Side-chain changes in a minibinder against a DUF2993 protein

The target is a DUF2993 domain-containing protein from Actinomycetota.

Target sequence: MDALPDPELEAEETTVFRATVDGEEVGGGTLTLRPEGERELVQAIAGEAFGRVSGTVETRFRRRGGELLAASQTIELRDRERELYRMNATFRDVQAPQMGGELTPYPREMVPAPALALALRALPLGERARFVPRVWLAAVVHWPLDMRVEKRERVTVPAGKLDCWRIRMRPSLLDVAQALDELSANVVPPLVAHVAVDGQRLVRLAFPTGPGRSDPPGLLEATELR

Starting binder sequence: SKAEEVHDRFVREFKAAVEAGDDERMAEVASRSLEEFLALLREASEKLKSGTEEARRELEDVILNFVDFLFQLFLQFFGLYRVVYVRGN

Modelled complex:
């Protein structure tokens, strides 16, 4: 897949989310897409969970030739007053994030995992559309994510009733073998996103909360679209 | 299974690296685990040519453990990994 297209936002967009696990609210936060001049677009996430964990993720993209190229990412997580994690990565023109040890080149089209919401905002979604962005997960690990628009449907979230694209997402195994990819589609439960048709904003995301199949699903739902 | 052993070792070693705040160790563990899973996927895919039910079940086991490994790395970026594993479910 080529680099993300520039969605050419004219103004800042902020979505407020609540997070639930097994039906119980556990936190919430904001996701902001902010154009910064003609050269940059920033995704900023700020959130809290479980009454104590808070953090920010800021992913900066360079706007170039109608495309977005990841430029930097900063993550700060805190358990109340205690710093749990801090990361600063910078991407070069070859998108080679710097993660302790030696620099390695990464694919130019790589999307940092926190910027999946921006990817959903930027991609030309439509009936039966399919995309396979390469997602940076951690360190030197990146993997293609198979994204398919399944259907259009109306969903109710706290922000309102919204006409949405329903999008299934799962790791692609095509690079290993087509037969493996086909088998995995029948076995692996997907991530499911709902993206509003009008404005292409992420409004609902169902995701796993832990490593085991017995771990309850998590749900992000928009409470406000600013 | 070999896939469960790779997965269990990843979980143990990655959790320890996260608790120690050792980013270089986290990267090393993740990279090694990826290589081990890819080897298992390739091996199991070759056995699938036999067409047996046992070969198919083995491949499904490798796939599920591999995908769970990828999702654990994904959870790290959203902070959930530290909350789940540091708090000690």
């Amino acid at each position: 897949m080529d680099a993300l297209p520039d969605p050419e936002l004219e103004a800042e967009e902020t979505t407020v989310f609540r997070a639930t696990v097994d039906g119980e609210e556990v936190g919430g936060g904001t996701l902001t897409l902010r154009p910064e001049g003609e050269r940059e677009l920033v995704q900023a996430i700020a959130g809290e969970a479980f009454g104590r964990v808070s953090g920010t993720v800021e992913t900066r993209f360079r706007r170039r030739g109608g495309e977005l190229l990841a430029a930097s990412q900063t993550i700060e997580l805190r358990d109340r007053e205690r710093e749990l994690y801090r990361m600063n990565a910078t991407f070069r023109d070859v998108q080679a994030p710097q993660m302790g040890g030696e620099l390695t080149p990464y694919p130019r089209e790589m999307v940092p995992a926190p910027a999946l919401a921006l990817a959903l905002r930027a991609l030309p979604l439509g009936e039966r559309a399919r995309f396979v962005p390469r997602v940076w997960l951690a360190a030197v690990v990146h993997w293609p994510l198979d994204m398919r628009v399944e259907k259009r449907e109306r969903v109710t979230v706290p922000a309102g009733k919204l006409d949405c694209w329903r999008i299934r997402m799962r790791p692609s195994l095509l690079d290993v073998a087509q037969a493996l990819d086909e088998l995995s589609a029948n076995v692996v439960p997907p991530l499911v996103a709902h993206v509003a048709v009008d404005g292409q904003r992420l409004v609902r995301l169902a995701f796993p909360t832990g490593p085991g199949r017995s771990d309850p699903p998590g749900l992000l739902e928009a409470t406000e679209l600013r | 299974s070999k896939a469960e052993e790779v997965h269990d070792r990843f979980v143990r070693e990655f959790k320890a690296a996260v608790e120690a705040g050792d980013d270089e160790r986290m990267a090393e563990v993740a990279s090694r685990s990826l290589e081990e899973f890819l080897a298992l996927l390739r091996e199991a895919s070759e056995k699938l040519k036999s067409g047996t039910e046992e070969a198919r079940r083995e491949l499904e086991d490798v796939i599920l453990n591999f995908v769970d490994f990828l999702f654990q790395l994904f959870l790290q970026f959203f902070g959930l990994y530290r909350v789940v594993y540091v708090r000690g479910n």

Every structure and binding effect described here is computed rather than measured.

The first variant, L41K/D68P, greatly reduces predicted binding relative to the starting binder, which remains the template for further mutations. In the template, L41 in helix 2 rests against target L180, and D68 in helix 3 against target P211. The variant cannot be placed reliably on the target, so its contacts are unknown. A charge beside a leucine and a proline within a helix are both plausible liabilities, but their effects cannot be separated.

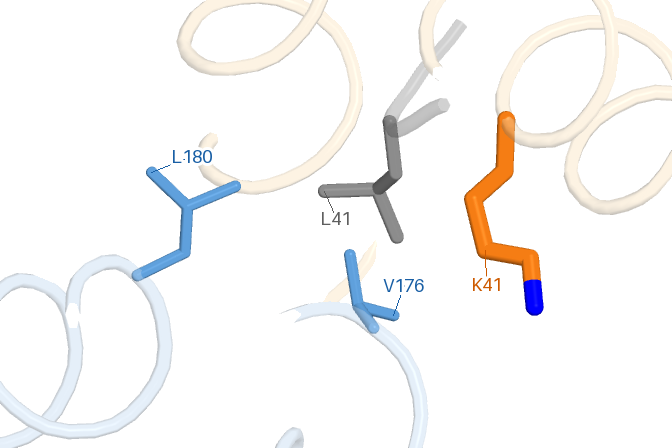
Binder mutation L41K beside target V176 and L180, with the old side chain gray, the new one orange and target residues blue. In every panel, a dashed line is a polar contact in that particular model; a bond that most other predictions lack is treated as absent in the text.

L64I leaves predicted binding essentially unchanged. The leucine in helix 3 contacts target V187 and R213, whereas isoleucine contacts P211. Binder R82 also loses its hydrogen bond to the backbone of target L84, which suggests that this bond contributes little.

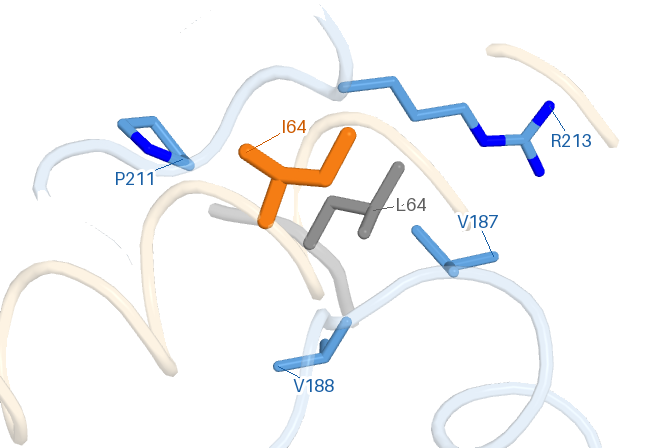
L64I with target V187, V188, P211 and R213.

D68L/F74Y is predicted to be neutral. Leucine at 68 only grazes target P211, and tyrosine at 74 keeps the phenylalanine's contact with target A113 but not with L137. The acid at 68 thus appears dispensable, and position 74 seems to accept another aromatic ring.

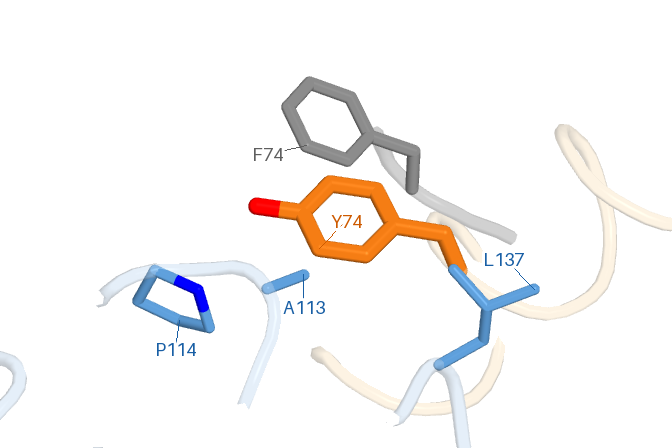
F74Y near target A113, P114 and L137.

E60R/Q76D performs about as well as the template in silico. Arginine at 60 stays against target V187 but gives up L183, while position 76 remains at the fringe of target Y85. Tolerance of a charge reversal suggests that position 60 offers mainly the nonpolar stem of its side chain.

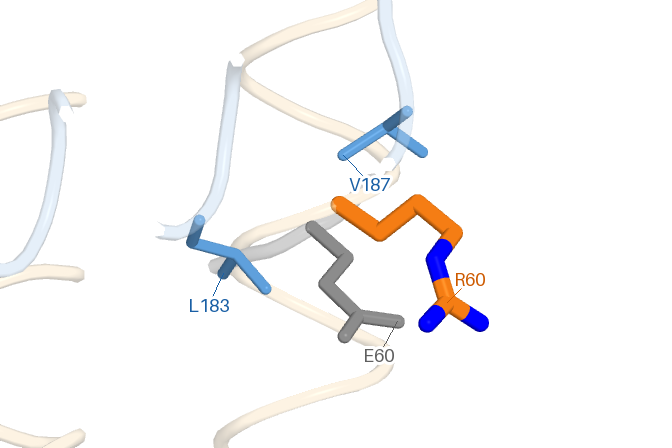
E60R beside target L183 and V187.

With A27K/L34I, both in helix 2, predicted binding is about the same. Alanine at 27 scarcely reaches target A139, and the longer lysine lies against V140. Isoleucine at 34 meets target W143 as leucine does, so either aliphatic shape seems to suit that ring.

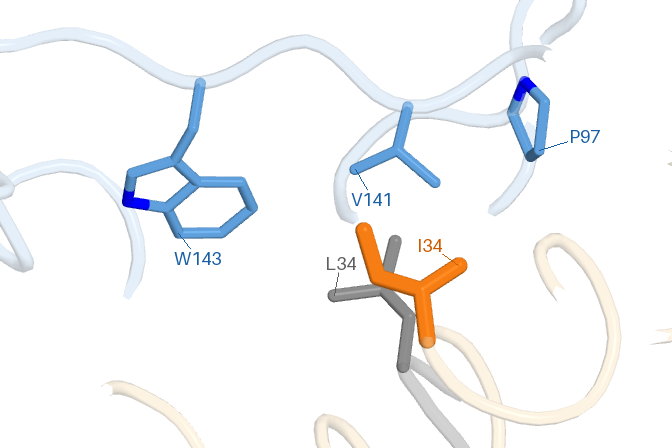
L34I with target P97, V141 and W143.

F78H/R87Y outperforms the template in silico by a wide margin and replaces it. Phenylalanine at 78, in helix 3, contacts target P114. Histidine keeps that contact, adds target I75 and forms a hydrogen bond to target Q73, which a phenyl ring cannot make. In helix 4, arginine at 87 sits near the like charge of target R52. Tyrosine instead packs against target R52, V53, D79 and L84, and hydrogen-bonds to target D79 and R82.

Both new residues combine a ring with a polar group, which probably suits these partly polar surfaces, though neither can be credited alone. Contacts also shift elsewhere: the backbone of binder F77 gains a hydrogen bond to target Y85, for example, while binder S45 moves off target L180.

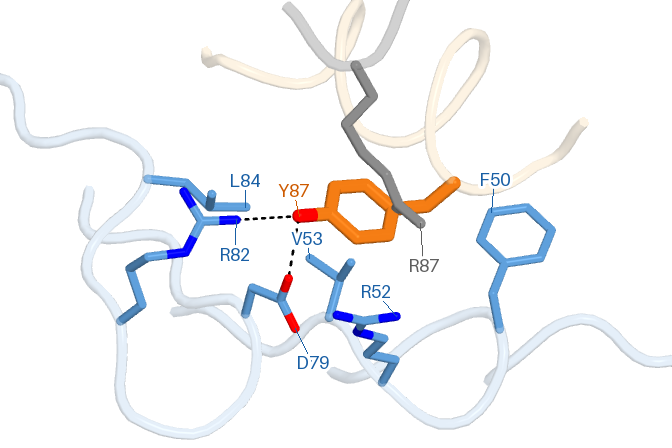
R87Y among target F50, R52, V53, D79, R82 and L84, with the old binder superimposed on the new pose.

On this template, S45A is predicted to be neutral and is not kept. Serine in helix 2 only brushes target A177, while alanine settles against L180. That gain may be offset by binder I63 leaving target L180 and binder V67 leaving target P171.

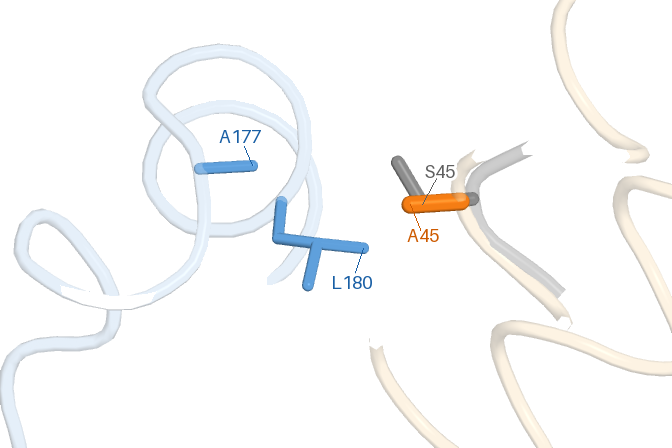
S45A near target A177 and L180.

V18A/L64E reduces predicted binding. Valine at 18, in helix 1, contacts target Y85, but alanine makes no lasting contact. Glutamate at 64 still lies against target V187, placing a charge on a nonpolar side chain. The lost packing, the mismatched charge or both could be responsible.

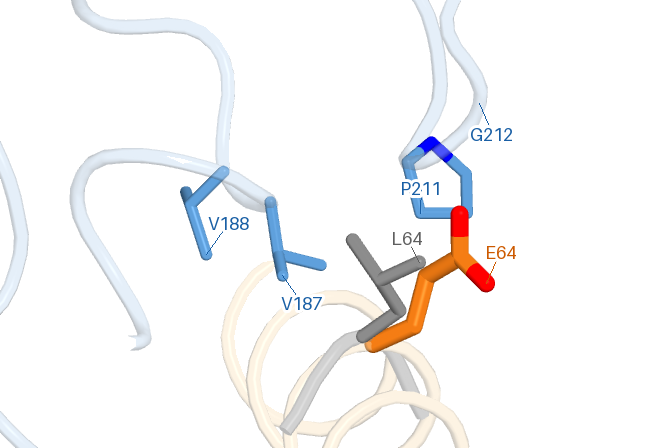
L64E with target V187, V188, P211 and G212.

D68H/F74E is predicted to be strongly deleterious. Histidine at 68 retains the contact with target P211 and adds a hydrogen bond to its backbone. At 74, a phenylalanine against target A113 and P114 becomes a glutamate against A113 and L137. Stripping water from a carboxylate in such nonpolar surroundings is costly and is the likelier cause, although the histidine cannot be excluded.

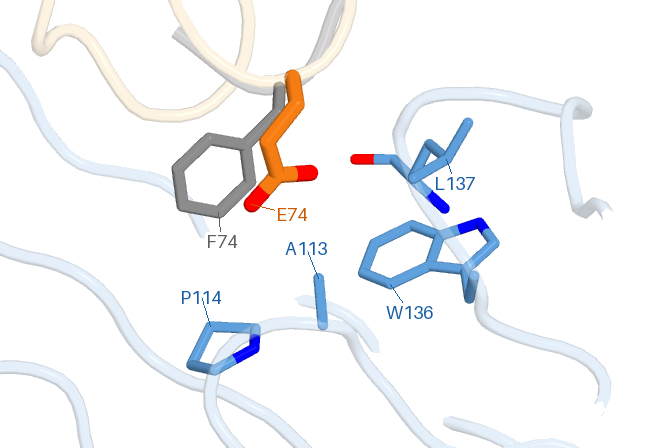
F74E among target A113, P114, W136 and L137.

D68S/Y87P underperforms in silico. Serine preserves the contact with target P211, but proline loses all of the tyrosine's packing and hydrogen bonds around target R52 and D79, and may distort helix 4. Since an earlier variant tolerates losing D68, the cost probably arises at 87.

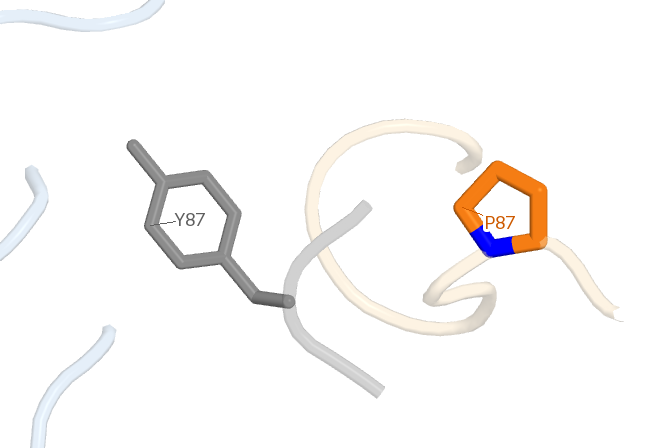
Y87P, with the old binder superimposed on the new pose and no target residue near enough to draw.

For F66I/H78R, predicted binding is reduced. Isoleucine at 66 keeps the phenylalanine's contact with target W143 but loses L173. Arginine at 78 retains the contacts with target Q73 and I75 and bonds to the backbone of L137, yet leaves P114. Binder L38 also parts from target W143, and binder I63 from target L180 and L183. The extra hydrogen bond apparently does not repay the thinner packing, whichever mutation causes it.

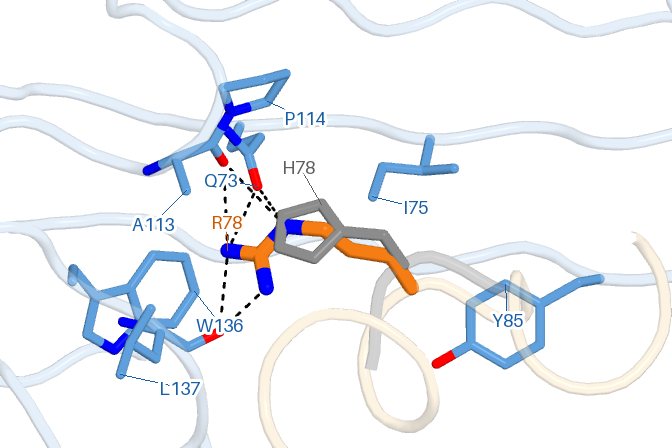
H78R with target Q73, I75, P114 and L137 among its neighbors.

L59A improves predicted binding and is carried into the template. Leucine in helix 3 presses against target L180 and L183, which alanine hardly reaches. Meanwhile, binder S45 regains target L180 and binder R56 meets target L183. This single mutation suggests that a smaller side chain lets its neighbors settle closer to the target helix.

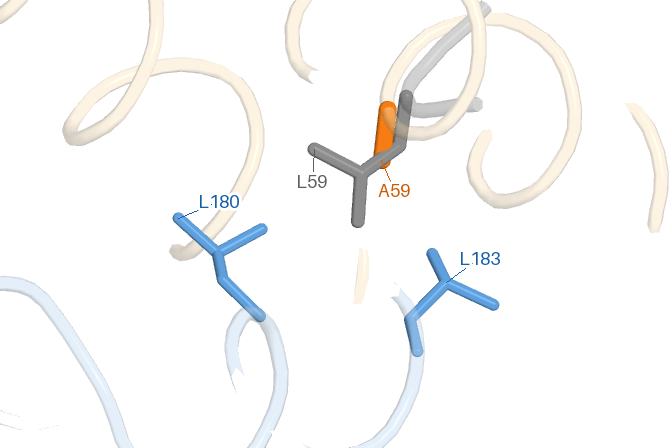
L59A beside target L180 and L183.

D23E/F77G is predicted to be beneficial and becomes the template. Neither acid at 23 has a persistent target contact. Glycine at 77 gives up the ring's packing against target M87, W136, A138 and A139, but keeps the backbone hydrogen bond to target Y85. Binder F14, L73 and H78 gain contacts with target A138, L137 and W136, respectively. Removing the ring may make room for them, though F77G is not tested alone.

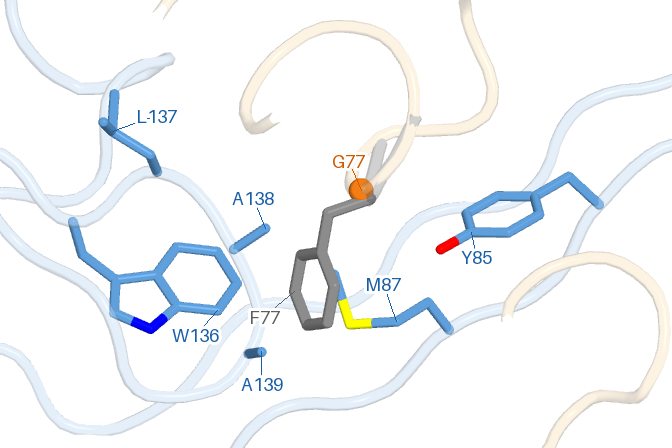
F77G with target Y85, M87, W136, L137, A138 and A139.

V67L leaves predicted binding about level, so the template stands. Leucine keeps the valine's contact with target V188 and extends to P171. The site seems to have room for a larger aliphatic residue without rewarding it.

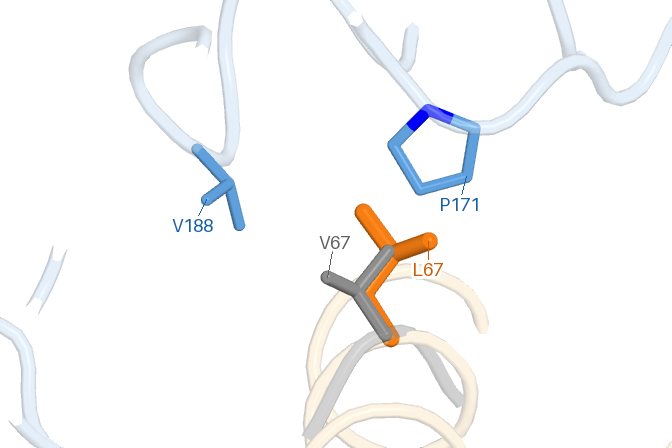
V67L near target P171 and V188.

L38I is neutral in silico. Both isomers contact target M99 and W143 from helix 2, consistent with a hydrophobic patch that is indifferent to branching. A new hydrogen bond from binder S31 to the backbone of target Q98 brings no evident advantage.

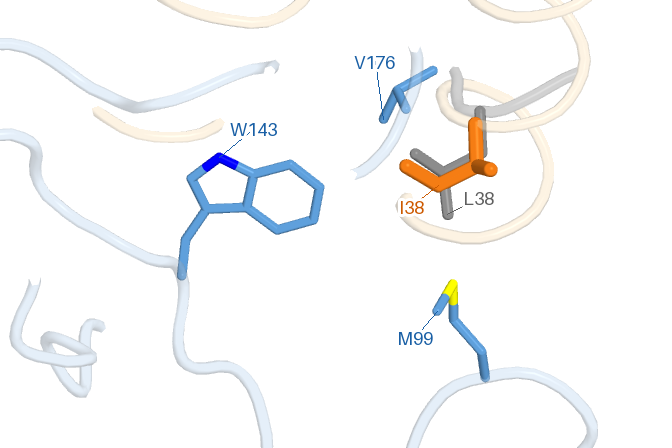
L38I beside target M99, W143 and V176.

R57E/R82Y has no appreciable effect on predicted binding. Position 57 makes no stable target contact with either charge. Binder R82 only skims target L84, and tyrosine loses even that, so both positions appear peripheral.

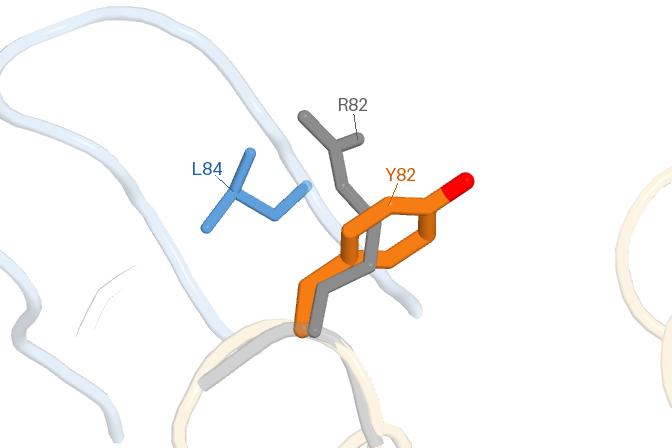
Binder mutation R82Y near target L84.

E35W/I63M roughly matches the template in silico and is not adopted. Tryptophan at 35 stays against target M99 but lacks the glutamate's hydrogen bond to the backbone of target G100. Methionine at 63 covers target L173, L180, L183 and S184 just as isoleucine does, suggesting that hydrophobic character matters more there than exact shape.

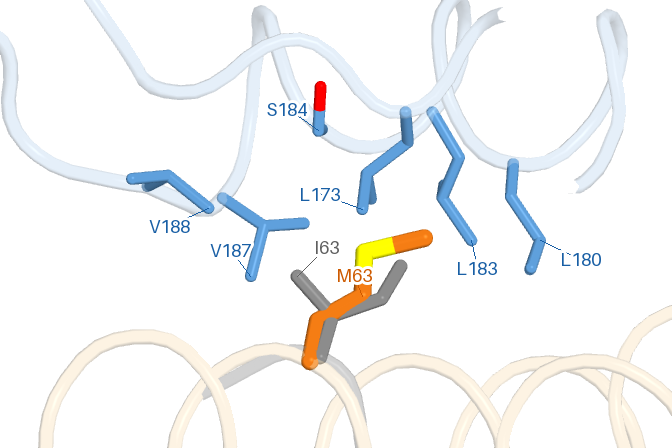
I63M among target L173, L180, L183, S184, V187 and V188.

The best design of the series is the starting binder with D23E/L59A/F77G/F78H/R87Y. Its predicted binding is greatly improved over the start, and its interface is modelled with confidence.

Final binder sequence: SKAEEVHDRFVREFKAAVEAGDEERMAEVASRSLEEFLALLREASEKLKSGTEEARREAEDVILNFVDFLFQLFLQGHGLYRVVYVYGN

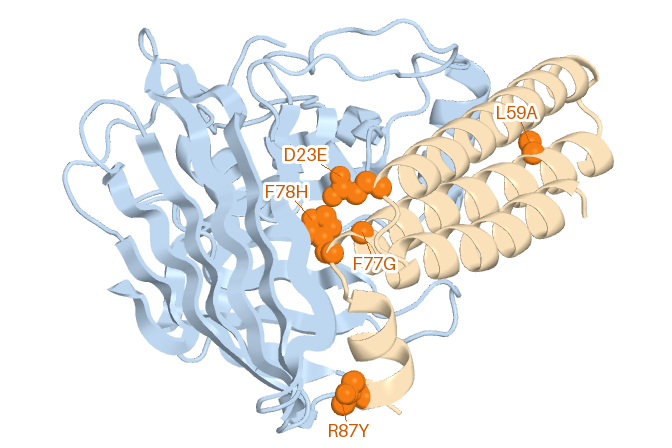
The whole final complex, with the target pale blue, the binder pale orange and side chains that differ from the start as orange spheres.

Against this target, the predictions favor a largely hydrophobic face on binder helix 3. I63, L64 and V67 cover the target's nonpolar residues from L173 to V188. Binder F66 and L70 meet target W143, supported by L34 and L38 from helix 2. Binder F71 lies near target P211, L73 against target L137 and V141, and F74 against target A113. Conservative exchanges at 34, 38, 63, 64, 67 and 74 are tolerated without predicted gain, while the roles of 70, 71 and 73 rest on modelled contacts alone.

Beside this face, the predictions favor polar rings that both pack and hydrogen-bond: histidine at 78 facing target Q73, together with tyrosine at 87 facing target R52 and D79. They also favor small residues, alanine at 59 and probably glycine at 77, where less bulk appears to let neighbors fit better.

The disfavored variants put charges against nonpolar target surfaces at binder positions 41, 64 or 74, introduce proline at helical positions 68 or 87, shrink the side chains at 18 or 66, or place arginine at 78. Each of these mutations is tested as part of a pair, so they are changes to approach with caution rather than individually established causes.